Researcher: What surface does the binder cover on this target, a LysR family transcriptional regulator from Pseudomonadota?

Target: MIDFKALETLVWVATLRSFHRAAVKLNTTQPAVSQRIAQLETEIGARLLEREKRNVIPTEAGRHVLDYADRLLRLRAEMLH

Starting binder: NRRRNLSPSDEFMIEFAKRRFSSQLEQVRRAKRRGASASEIRAIVEDAIEVIDWFLENFGEDDELYDLRDQFLALIQ

Folding the sequences together gives this model.
């Protein structure tokens, strides 16, 4: 089941291009971030991130999911005020 | 100029980041209106500026990113 925490994790990893920086932002550990991304990828049925040199970047599927995640997270923020 | 060699993936992430920064800016403005502490606001703003500066360094100059950066700075001055 896809949840907001998994989507938020993907957003931060992609935005900061780093699992480590995302873990710091989310106040958690890098293994926890990796596990959450891997579970999300399993649920989606596709890899969402790939490595380009020293950077983490979204795949085509990742860009698609990120666009929807951005919309969902913005709506959630509006709901919670 | 590194900006002229941006891949479609780089372009996507830059535009995505701009949308996220705009949303974050509004969230900080709301928090400030609701009485969030100055130290909390400063921490969020400084984090945002660090990421914006990373984008500017890695992808080149961008007028919209500079504008967002200025708007974040205004919240702590």
């Amino acid at each position: 089941m896809i949840d907001f925490k998994a989507l938020e994790t993907l957003v931060w990893v992609a935005t900061l291009r780093s699992f480590h920086r995302a873990a710091v932002k989310l106040n958690t550990t890098q293994p926890a971030v990796s596990q959450r991304i891997a579970q999300l990828e399993t649920e989606i049925g596709a890899r969402l991130l790939e490595r380009e040199k020293r950077n983490v970047i979204p795949t085509e599927a990742g860009r698609h999911v990120l666009d929807y995640a951005d919309r969902l997270l913005r709506l959630r923020a509006e709901m919670l005020h | 100029n590194r900006r002229r060699n941006l891949s479609p993936s780089d372009e996507f992430m830059i535009e995505f980041a701009k949308r996220r920064f705009s949303s974050q800016l509004e969230q900080v403005r709301r928090a400030k209106r609701r009485g969030a502490s100055a130290s909390e606001i400063r921490a969020i703003v400084e984090d945002a500026i660090e990421v914006i500066d990373w984008f500017l360094e890695n992808f080149g100059e961008d007028d919209e990113l500079y504008d967002l950066r200025d708007q974040f700075l205004a919240l702590i001055q």

Modeller: A mostly helical face, where the target's hydrophobic V11, L16 and L66 lie among charged R17, K25, D67 and D70. Both binder helices rest against it. All structures and outcomes here are computed, not measured, so real binding may differ.

Researcher: Is binding lost with F16S?

Modeller: Yes, predicted binding declines. The binder's F16, in its first helix, packs against the target's V11, L66 and D70. With serine there is no reliable pose, perhaps because it is too small and polar for that patch.

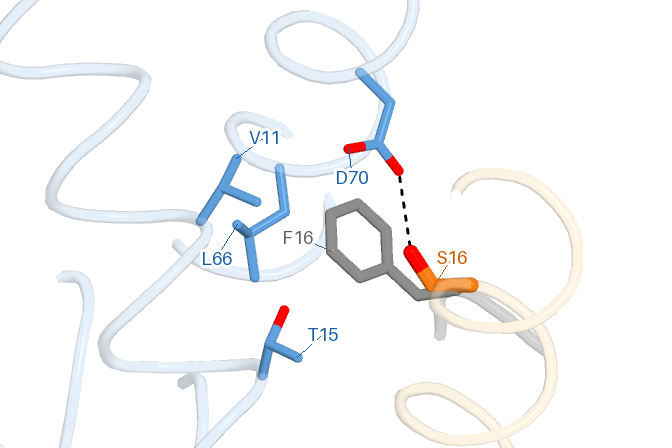
F16S beside the target's V11, L66 and D70, with the old side chain gray, the new one orange and target residues blue. These views use one predicted model apiece and draw its polar contacts as dashes; only those that persist from model to model count as bonds in the text.

Researcher: Is F16R a gain or a loss?

Modeller: Seemingly a loss, with the model again unable to place the binder confidently. The target's D70 offers an opposite charge, but arginine probably suits V11 and L66 poorly.

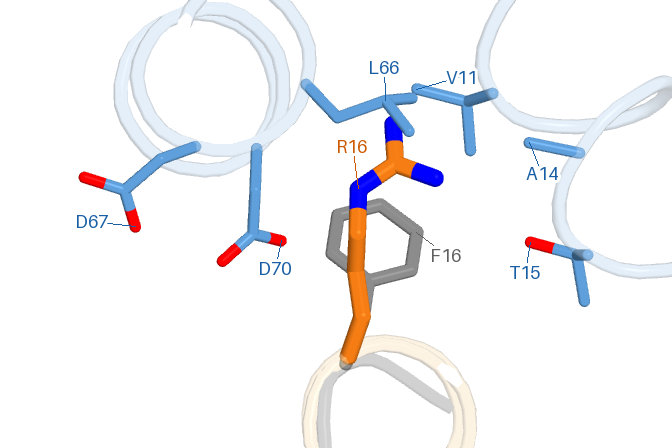
F16R, laid onto the earlier design's pose, near the target's V11, L66, D67 and D70.

Researcher: Would the binder bind better or worse after A17N+S23G?

Modeller: Far better, the model predicts. In the first helix, N17 hydrogen-bonds to the target's T15, where alanine made no steady contact, while G23 nearly lets go of the target's R74. The binder's R19 is no longer near that like charge, though salt bridges to the target's D70 disappear. Credit can't be split, and both mutations carry forward.

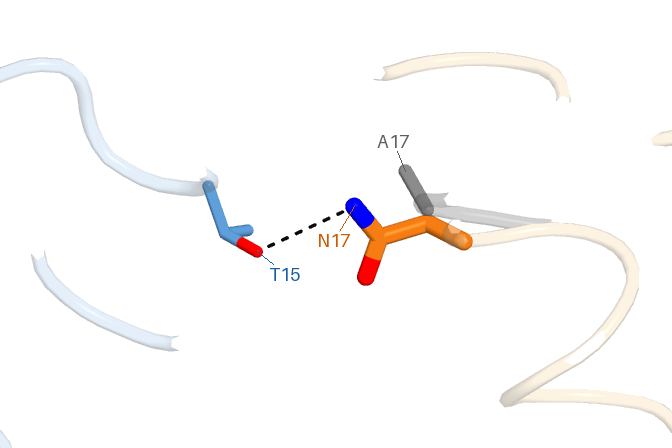
A17N beside the target's T15.

Researcher: How's binding affected by W54F?

Modeller: Positively, in the prediction, so it stays. This second-helix ring moves from the target's L16 and R17 to L16 and R21. The smaller phenylalanine may fit more comfortably there.

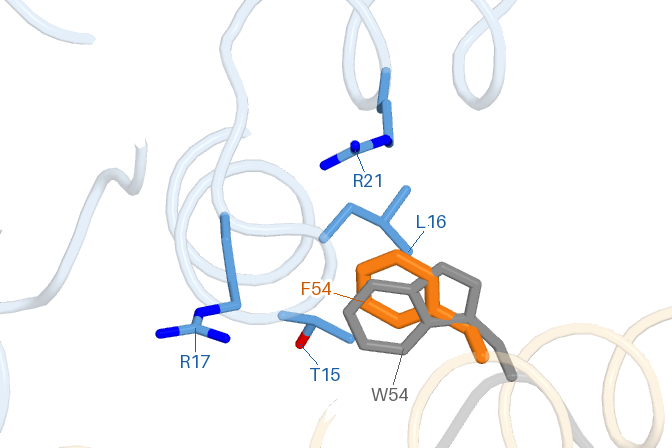
W54F with the target's L16, R17 and R21.

Researcher: How does S9L+N17Y+Q27A fare against the best design so far?

Modeller: It is predicted to fare far worse, with no trustworthy pose. Previously the binder's S9 touched the target's I57, N17 bonded to the target's T15, and Q27 had no steady partner. Tyrosine may crowd T15, but any of the three could be responsible.

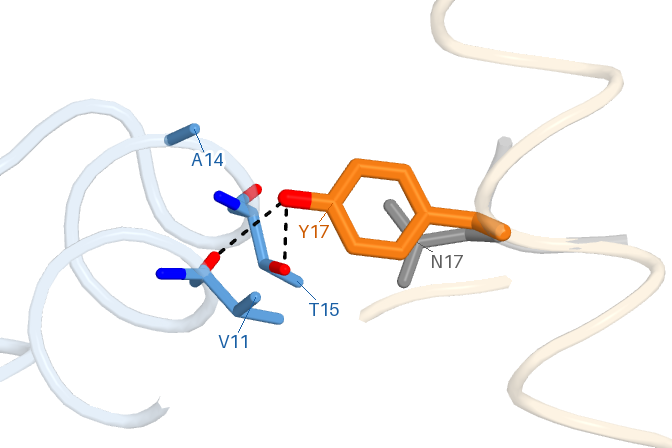
N17Y near the target's V11, A14 and T15.

Researcher: Is binding lost with R2K+F12W+N58E?

Modeller: No, a gain is expected, and all three are kept. The binder's E58, in the second helix, forms a salt bridge with the target's R17, which asparagine only grazed. Its W12 covers the target's R63 and L66 as phenylalanine did, and loop position 2 stays unengaged. The binder's R30 also pairs with the target's E78. The new charge pairs plausibly help.

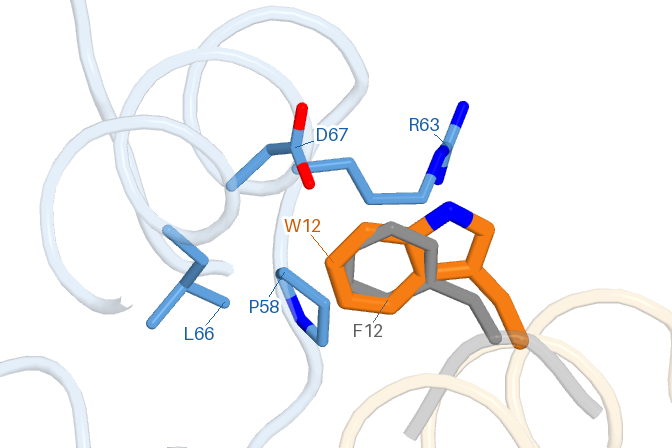
F12W with the target's P58, R63 and L66.

Researcher: Is W12F+N17S+F54W a gain or a loss?

Modeller: A loss, by the model. The binder's F12 rests on the target's P58 and R63 instead of R63 and L66. Serine is apparently too short to keep the hydrogen bond to the target's T15, and W54 swings back from the target's R21 to R17.

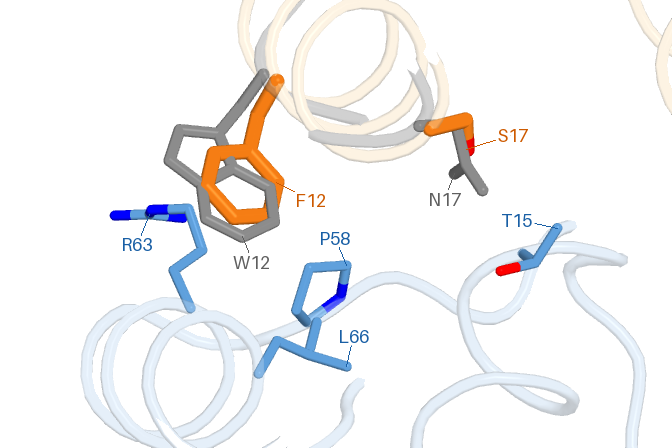
W12F and N17S with the target's T15, P58, R63 and L66.

Researcher: Better or worse after S39A?

Modeller: Neither, it should be similar. Neither side chain makes steady target contact from this second-helix position, and serine stays.

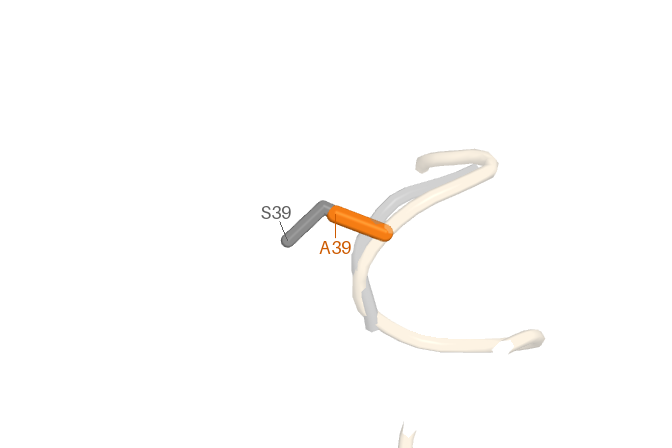
S39A, with no target residue close enough to draw.

Researcher: How's binding affected by N17S+F54W+E58N?

Modeller: Negatively, the model suggests. Binder position 17 loses its hydrogen bond to the target's T15, position 54 leaves the target's R21, and neutral N58 gives up the salt bridge to the target's R17. The binder's E50 also parts from the target's K25. Any of these could contribute.

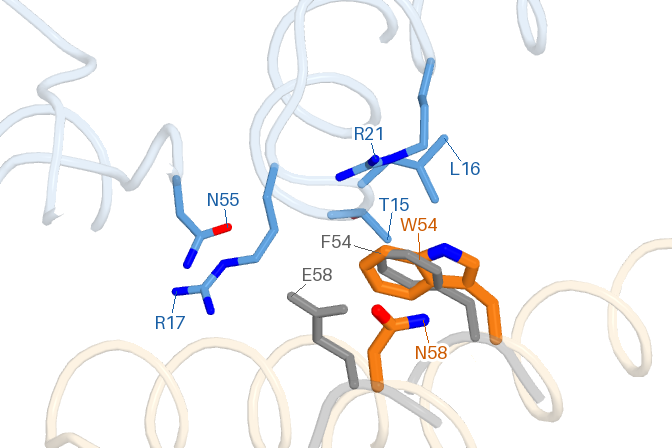
F54W and E58N with the target's L16, R17 and R21.

Researcher: How does F16M fare?

Modeller: Far worse, as modelled. Methionine keeps the target's L66 but loses D70, and the binder's R20 slips off the target's V11. Being hydrophobic seems insufficient here; the broad, rigid ring probably matters.

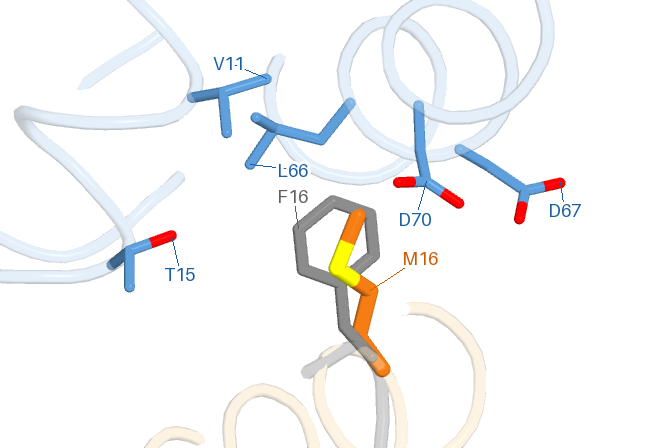
F16M with the target's V11, L66 and D70.

Researcher: Is binding lost with D10L+R34L?

Modeller: Yes, it is expected to decline. In the first helix, L10 escapes the like charge of the target's E52 but can only pack against R17, where aspartate formed a salt bridge. L34 cannot hydrogen-bond to the target's H81 as arginine did. The binder's E58 and R30 lose their salt bridges too, so lost polar pairing is a likely cause.

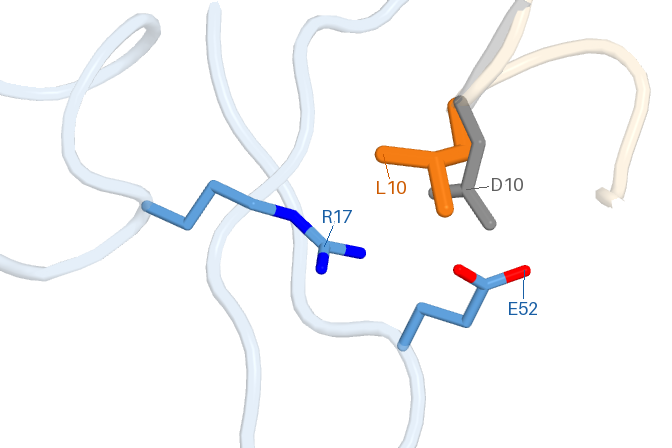
D10L with the target's R17 and E52.

Researcher: Is W12F+N17S+R34S a gain or a loss?

Modeller: Seemingly neither, a predicted wash, so nothing is adopted. The binder's F12 holds the target's R63 and L66, S17 only brushes the target's T15, and S34 releases the target's H81. Those hydrogen bonds appear dispensable here. That casts suspicion on F54W in the earlier losses involving N17S, unless R34S is compensating.

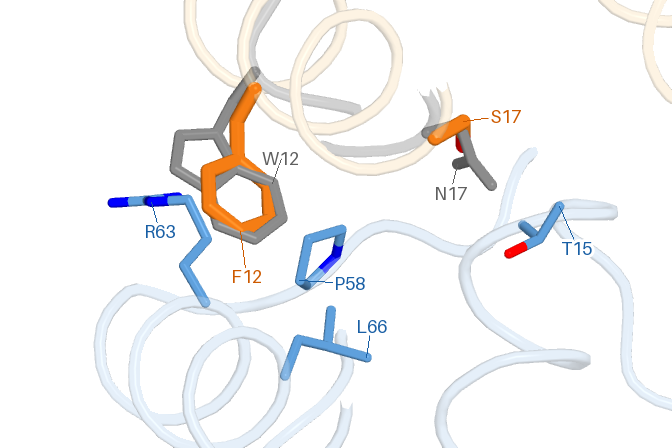
W12F and N17S near the target's T15, R63 and L66.

Researcher: Better or worse after R4A?

Modeller: It should be about the same. This binder loop position has no steady target partner either way, and arginine remains.

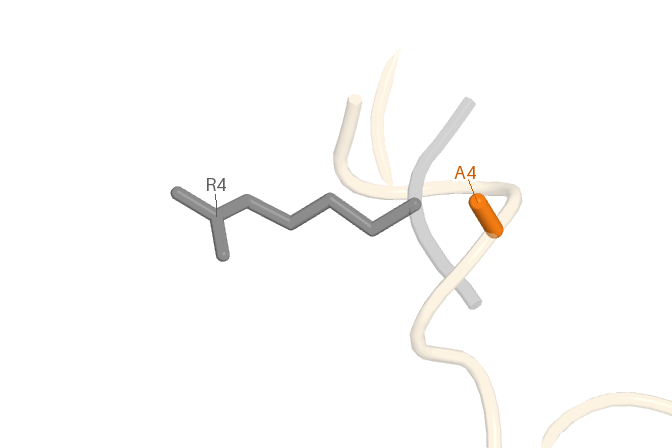
R4A, with no target residue near enough to show.

Researcher: How's binding affected by N17Q+R30P+D47W?

Modeller: Negatively, in the prediction. The binder's Q17 preserves the hydrogen bond to the target's T15. However, P30 drops the salt bridge to the target's E78 and may distort the first helix. In the second, W47 trades a salt bridge with the target's K25 for packing on the target's W12.

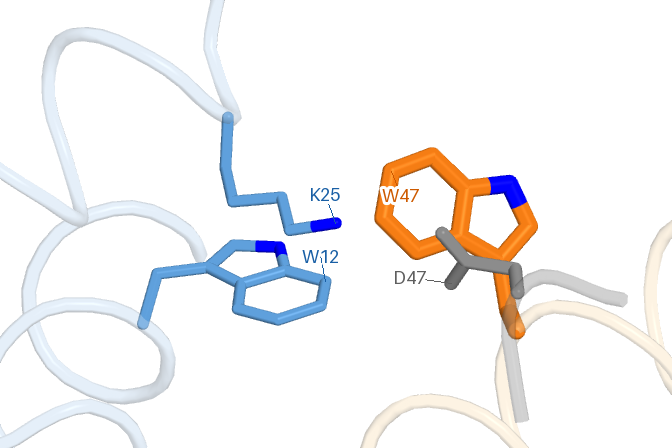
D47W with the target's W12 and K25.

Researcher: How does S7P+R34S+E50Y fare against the best design so far?

Modeller: It is predicted to fare better, and all three carry forward. Y50, in the second helix, exchanges a salt bridge to the target's K25 for packing on L16 and K25. The binder's S34 bonds to the backbone of the target's H81, which the binder's A31 and E40 now also reach. Loop residue P7, like serine, just skims the target's E52. Broader packing may outweigh the lost charge pairs, which include the binder's R30 with the target's E78.

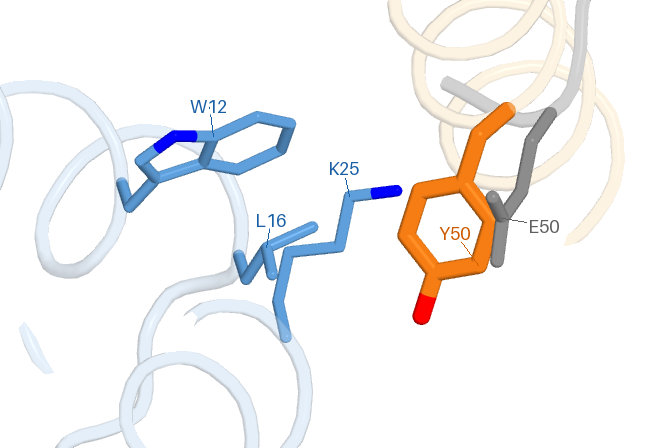
E50Y with the target's W12, L16 and K25.

Researcher: Is binding lost with F16N?

Modeller: Yes, predicted binding falls sharply. Asparagine hydrogen-bonds to the target's D70 but abandons L66, and the binder's N17, R19 and R20 each lose a contact. One polar bond seems a poor substitute for the ring.

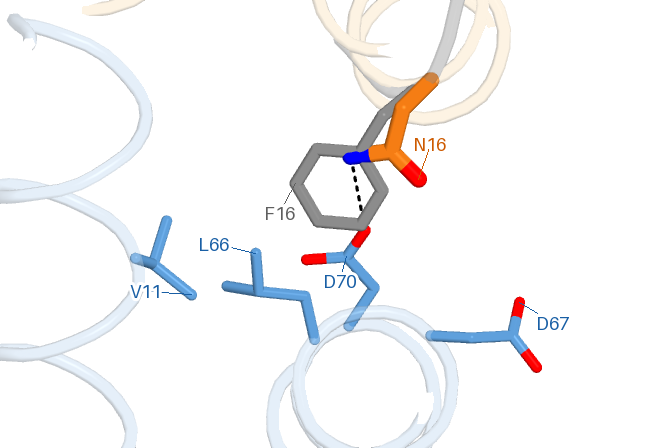
F16N with the target's V11, L66 and D70.

Researcher: Which design comes out best overall?

Modeller: The one completed by S7P+R34S+E50Y, which also carries A17N+S23G, W54F and R2K+F12W+N58E. It has a confidently modelled interface and is predicted to bind far better than the start.

Final binder: NKRRNLPPSDEWMIEFNKRRFSGQLEQVRRAKRSGASASEIRAIVEDAIYVIDFFLEEFGEDDELYDLRDQFLALIQ

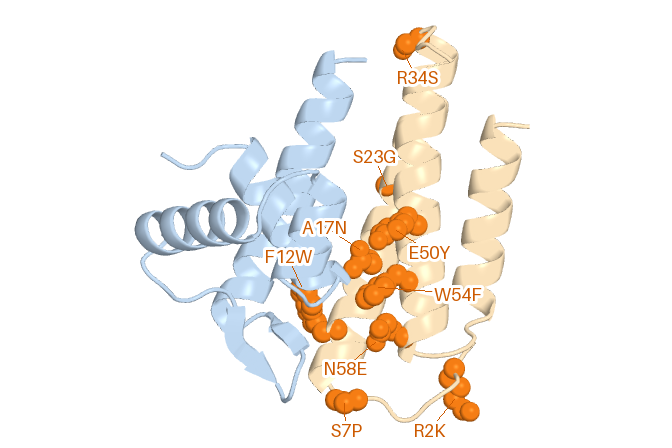
The final complex, target pale blue and binder pale orange, with side chains that differ from the start as orange spheres.

Researcher: What does this target want from a binder?

Modeller: The predictions favor phenylalanine at binder position 16, against the target's L66 and D70, with another aromatic at 12 over R63 and L66. Around the target's L16, they prefer phenylalanine to tryptophan at binder position 54, with tyrosine at 50.

They also favor charge matching: the binder's D10 and E58 for the target's R17, D47 for the target's K25, and R19 and R20 for the target's D67 and D70. Asparagine at binder position 17 suits the target's T15, though serine can be tolerated. Apart from positions 16 and 54, these preferences rest on contacts and combined mutations.

Above all, the predictions argue against replacing the binder's F16 with a polar, charged or flexible side chain. More tentatively, they discourage tyrosine at 17, proline at 30, and hydrophobic replacements for D10 or D47.